Mutating an antibody Fv against a bacterial epimerase-family protein

The target was a sequence, possibly a single domain, from an NAD-dependent epimerase/dehydratase domain-containing protein of a Rhodospirillaceae bacterium.

Target sequence: MEFRSLLITGGAGFVGSNLAMMFKIAFPDVPVYAVDNLKRRGSELRVSMLQATGIEFLHADVRCPEDLAVLPEFDLLIDCSA

Starting Fv: VH: EVQLVESGGGLVQPGKSLKLSCEASGFTFKDFAMHWVRQAPGRGLESVAYINTISSLKKYADAVKGRFTVSRDNAKNLLFLQMNILKSEDTAMYYCARQASPHYYWGQGTMVTVSS VL: DIQMTQSPSSLPASLGDRVTINCQASQDILIFLNWYQQKPGKAPKLLIYYASKLADGVPSRFSGSGSGRDSSFTISSLESEDIGSYYCQQLMDYISTFGPGTKLEIK

Antibody residues carry H: or L: for the heavy or light chain and are numbered sequentially along each; unprefixed residues belong to the target. The starting site had two parts. The light chain covered a helical surface formed by I25, M49 and Q51 to T53, while the heavy chain lay mainly against P31 and the strand residues Y33, E56 and L58.

All structures and binding effects here are computed predictions that await experimental testing. Each variant was built on and compared with the reference, the best design up to that point.

1. With H:T28Y/H:T53V/H:I54S/L:Y50N, predicted binding weakened relative to the starting Fv, which remained the reference. In CDR-H2, H:T53 had hydrogen-bonded to E56 and H:I54 had rested against L58 and V70, while L:Y50 in CDR-L2 had covered I25 and T53. The variant could not be placed reliably, so a cost from losing the threonine hydroxyl and nonpolar bulk is only an inference.

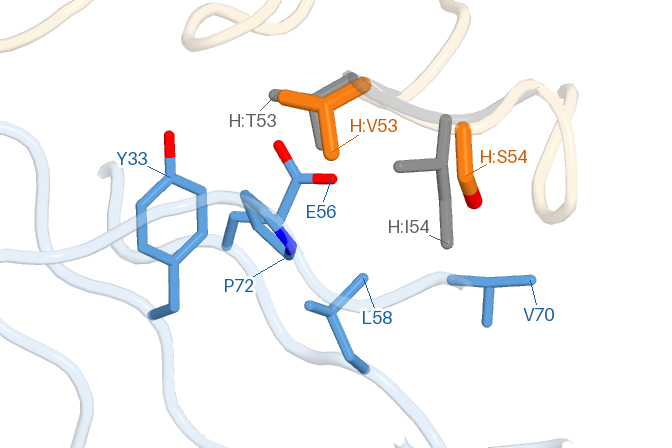
H:T53V/H:I54S laid onto the reference pose near E56, L58 and V70, with old side chains gray, new ones orange and target residues blue. Only one of the repeated predictions is pictured each time, with dashes for its possible hydrogen bonds; the description keeps to bonds found in a majority of the models.

2. Versus the reference, H:D31N/L:F32Y was predicted to bind better and was carried forward. In CDR-H1, H:N31 kept the contact with P31 and the side-chain hydrogen bond to Y33, though not the backbone one. In CDR-L1, tyrosine covered A52 and T53 as phenylalanine had. The benefit may have been indirect, since in CDR-H3, H:Q99 gained hydrogen bonding to Q51 and H:S101 settled against T53.

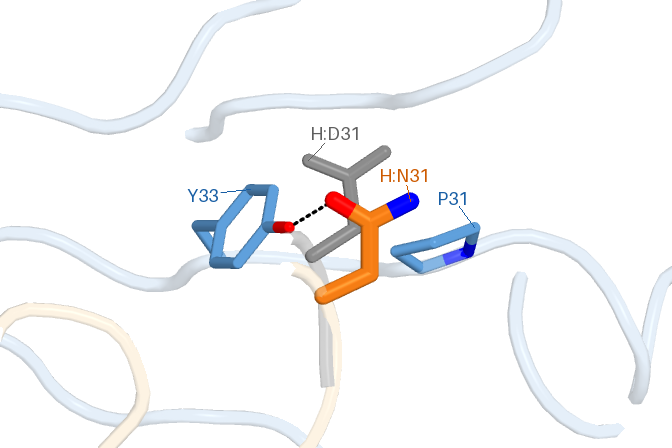
H:D31N beside P31 and Y33.

3. Carrying H:P102Y/L:Y94L, the modelled complex appeared more stable, and this variant became the reference. Position H:102 in CDR-H3 had no lasting contact before or after, and leucine in CDR-L3 took over the packing against Q51. Elsewhere, H:R98 formed a salt bridge with D29, H:F32 met D29 and H:Q99 met G54, perhaps outweighing heavy-chain contacts lost at Y33, Q51 and L58.

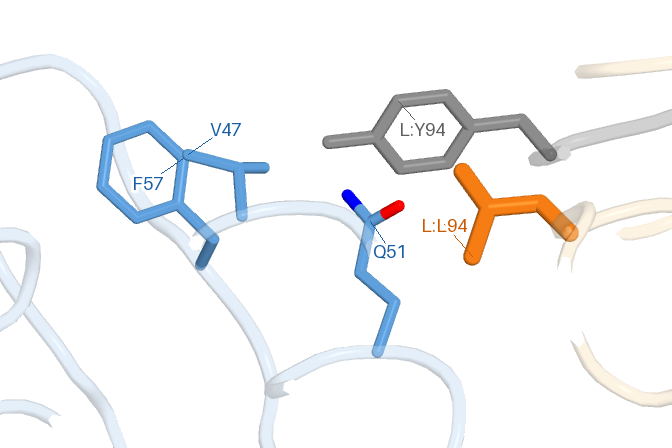
L:Y94L with V47, Q51 and F57.

4. Much weaker binding was computed for H:T28R/H:A33V/H:T53P/H:I54K, which was discarded. No dependable pose emerged. Proline has neither the hydroxyl nor the backbone NH of H:T53, so it may have disrupted hydrogen bonding to E56, while lysine put a charge where H:I54 had touched nonpolar P72. The two CDR-H1 mutations could not be judged separately.

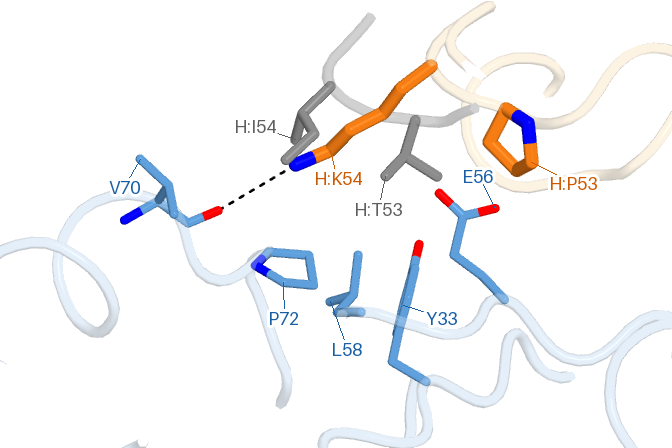
H:T53P/H:I54K near E56, L58 and P72.

5. Relative to the reference, H:N31I/H:Y105A greatly weakened the predicted association and was dropped. H:N31 had engaged P31 and Y33, and H:Y105 in CDR-H3 had both touched and hydrogen-bonded to D29. Removing these polar side chains plausibly hurt, although the variant's placement was too uncertain to show how.

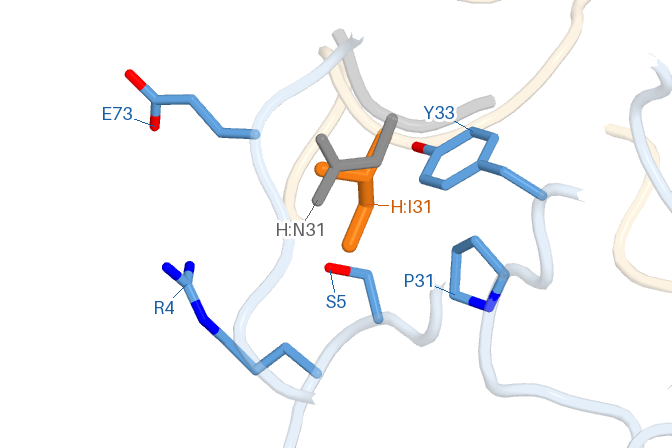
H:N31I among P31, Y33 and E73.

6. For H:I54V/H:R98K/H:Q99E/L:Y32F, predicted binding fell sharply, and the reference stood. Lysine preserved the D29 salt bridge, but the shorter valine lost P72, glutamate only grazed Q51 and G54, and phenylalanine held A52 without M49. Packing appeared to loosen across both chains, despite new contacts with E56 and P28.

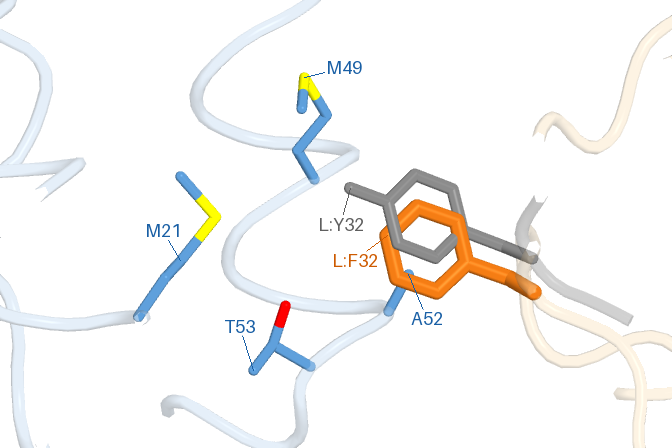
L:Y32F facing M49, A52 and T53.

7. H:Q99R/L:Y32R was predicted to bind far worse than the reference and was set aside. H:Q99 had lain against G54, and L:Y32 against M49 and A52. Long, charged arginines may have suited this uncharged patch poorly, but there was no trustworthy pose to confirm it.

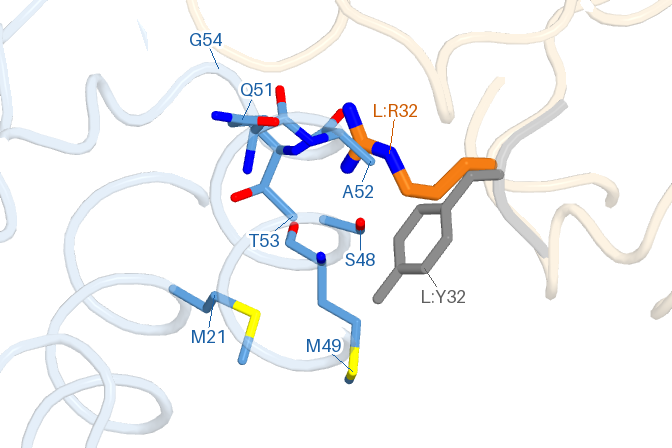
L:Y32R superimposed on the reference pose near M49, A52 and T53.

8. With L:L91F/L:L94R in CDR-L3, the modelled complex appeared much less stable, so neither mutation was kept. Phenylalanine still met A52, and arginine added a hydrogen bond to its contact with Q51. L:Y50 lost its packing against T53, but the contacts hardly explained so large a decline.

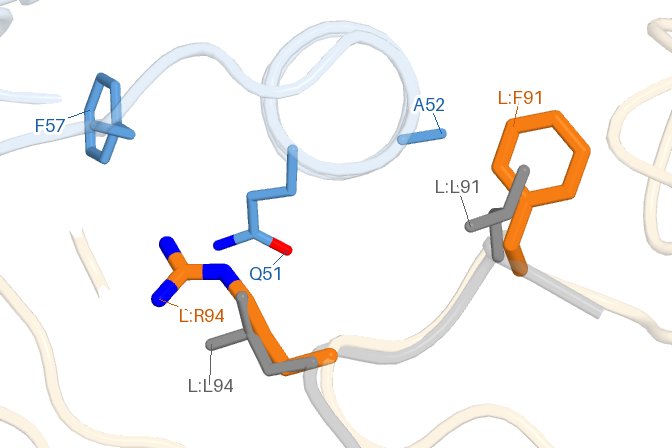
L:L91F/L:L94R beside Q51, A52 and F57.

9. Weaker binding was computed for L:L30F/L:L91N, leaving the reference unchanged. In CDR-L1, phenylalanine lost the leucine's contact with M49. L:N91 exchanged packing against A52 for a hydrogen bond to its backbone, and L:Y50 made a similar exchange at T53. On this helix, hydrogen bonds seemed a poor substitute for nonpolar contact.

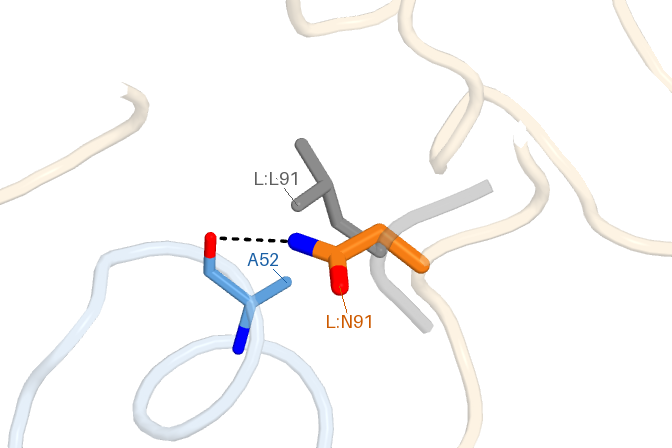
L:L91N next to A52.

10. Relative to the reference, H:T28R/H:F32Y/H:A100S/H:Y104R strengthened the predicted association and was adopted. Previously unengaged positions reached acidic loop residues: H:R28 formed salt bridges with E73 and D75, despite lying against the positive R4, and H:R104 in CDR-H3 replaced H:R98 as the partner of D29. H:S100 hydrogen-bonded to K24 and the P28 backbone, where alanine had only touched P28, and H:Y32 retained P31 but not D29. Charge pairing probably contributed, though no mutation was tested alone.

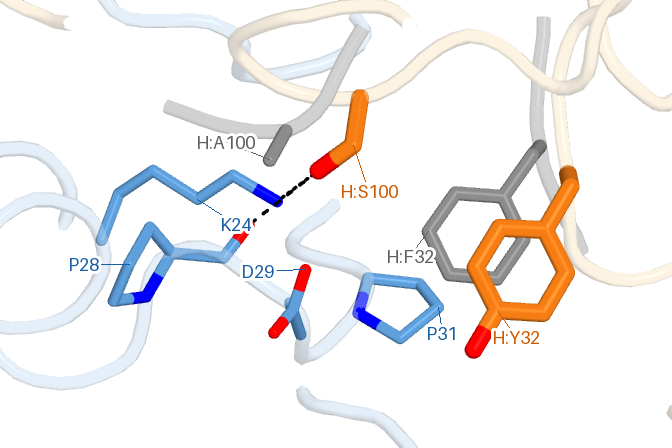
H:F32Y/H:A100S with K24, P28, D29 and P31.

11. With H:N31H/L:L94Y, predicted binding weakened, and the variant was not retained. Histidine still hydrogen-bonded to Y33 and touched P31 and E73, but lost asparagine's bond to the E73 backbone. H:S100 also lost its bonds to K24 and P28. Tyrosine met Q51 as leucine had, so the visible losses lay in the heavy chain, although either mutation could have caused them.

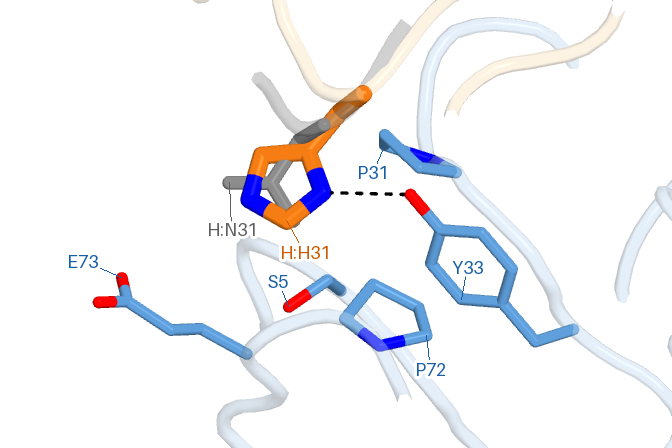
H:N31H near P31, Y33 and E73.

12. Versus the reference, H:I54L/H:R104H was expected to bind worse and was discarded. Leucine kept isoleucine's contacts with L58 and P72, whereas histidine, shorter than arginine and mostly neutral, no longer engaged D29. The missing salt bridge was the likelier cause.

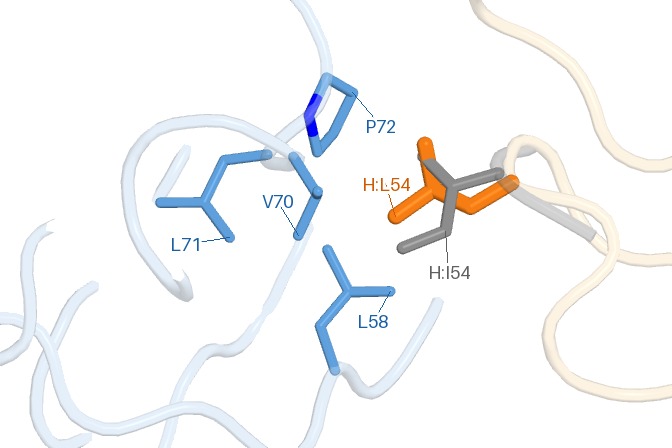
H:I54L beside L58, V70 and P72.

13. Carrying H:T53S/H:Q99D, the modelled complex appeared more stable, making this the new reference. Serine kept the backbone and side-chain hydrogen bonds to E56 without threonine's packing, and neither residue at H:99 held a steady contact. H:R98 regained D29 and H:N31 regained P31, while CDR-H3 lost hydrogen bonds to K24 and T53. An indirect adjustment of the loops may have produced the gain.

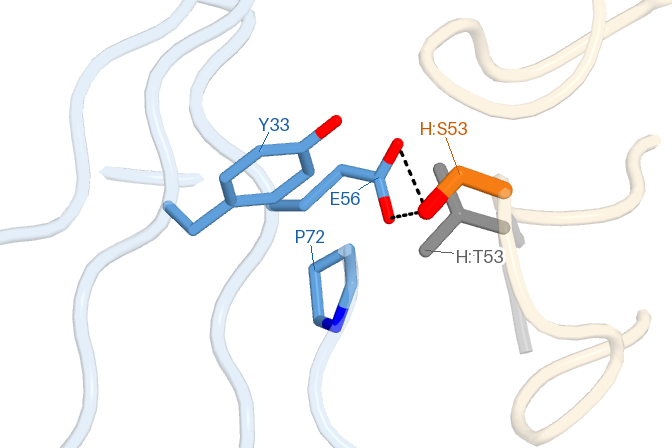
H:T53S with Y33, E56 and P72.

14. The calculation gave weaker binding for H:A33K/L:Y50S, and the reference held. In CDR-H1, lysine reached the G54 backbone and leaned on E56, but alanine's backbone bond to E56 disappeared. Serine gave up all of tyrosine's contacts with I25 and T53, and neighbouring L:Y49 left P28. Uncovering that surface was a plausible cost.

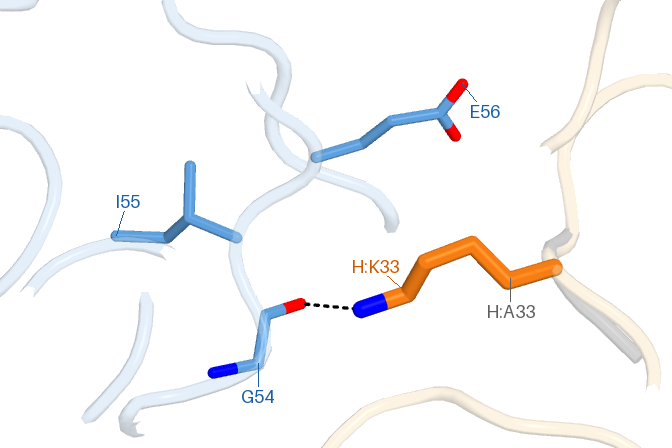
H:A33K alongside G54, I55 and E56.

15. Relative to the reference, H:R98H/H:S100D/H:Y102F/L:Y50W weakened the predicted association and was dropped. D29 lost its salt bridge to H:R98, its hydrogen bond to H:S100 and its contact with H:Y102, and now faced a like charge in H:D100. Tryptophan still covered I25 and T53 but lacked tyrosine's bond to the T53 backbone. Changes at either site could have been responsible.

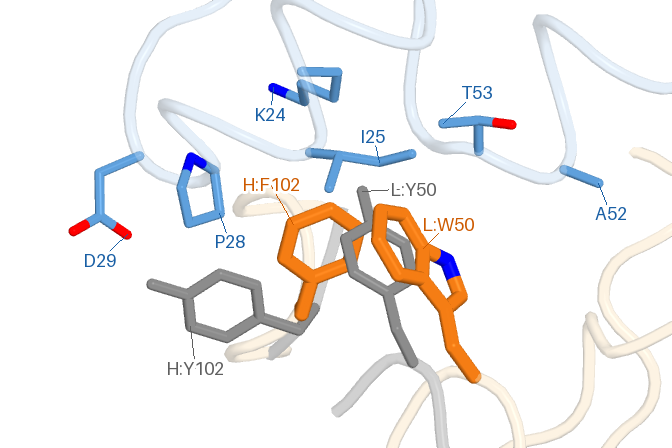
H:Y102F/L:Y50W near I25, P28, D29 and T53.

16. For H:Y32K/L:L94H, predicted binding weakened greatly, and the reference was kept. Lysine preserved tyrosine's contacts with P31 and the D29 backbone, and histidine still met Q51. The contacts did not account for this result.

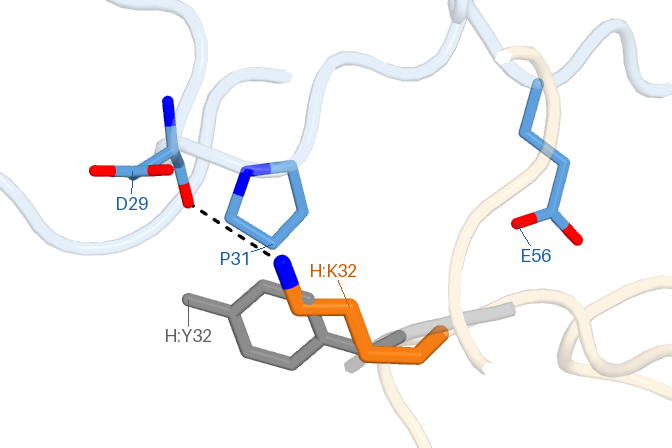
H:Y32K with D29, P31 and E56.

The best design was variant 13, predicted to bind far better than the starting Fv. It combined the mutations of variants 2, 3, 10 and 13.

Final Fv: VH: EVQLVESGGGLVQPGKSLKLSCEASGFRFKNYAMHWVRQAPGRGLESVAYINSISSLKKYADAVKGRFTVSRDNAKNLLFLQMNILKSEDTAMYYCARDSSYHRYWGQGTMVTVSS VL: DIQMTQSPSSLPASLGDRVTINCQASQDILIYLNWYQQKPGKAPKLLIYYASKLADGVPSRFSGSGSGRDSSFTISSLESEDIGSYYCQQLMDLISTFGPGTKLEIK

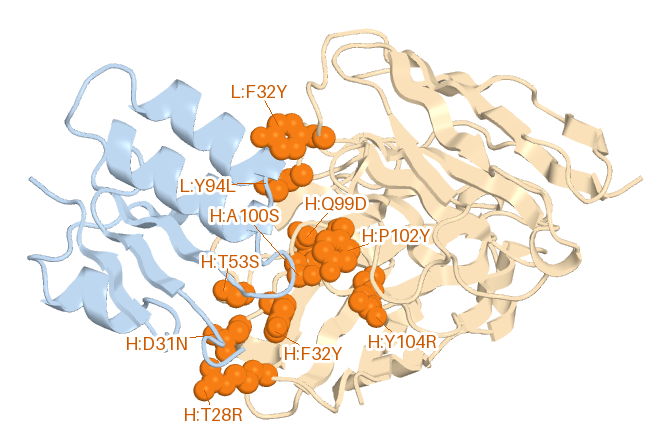
The whole final complex, with the target pale blue, the Fv pale orange and side chains that differ from the start as orange spheres.

The predictions favored a heavy chain that met the target's acidic loops with positive charge: H:R28 and H:K30 near D75 and E73, and arginines at H:98 and H:104, with H:S100, near D29. They also favored asparagine at H:31 for Y33 and E73, and alanine at H:33 with a small hydroxyl side chain at H:53 for E56. Packing came from isoleucine at H:54 against L58 and P72, and from tyrosines at H:32 and H:102 against P31 and P28. On the helical surface, the preferred light chain had leucines at L:30, L:91 and L:94, and tyrosines at L:32 and L:50 that combined packing with hydrogen bonds to T53.

The predictions disfavored variants with an acid at H:100, proline or valine at H:53, a polar side chain at H:54, a small one at L:50, or arginine against the helical surface. Because every variant carried several mutations, these preferences for single positions remain inferences.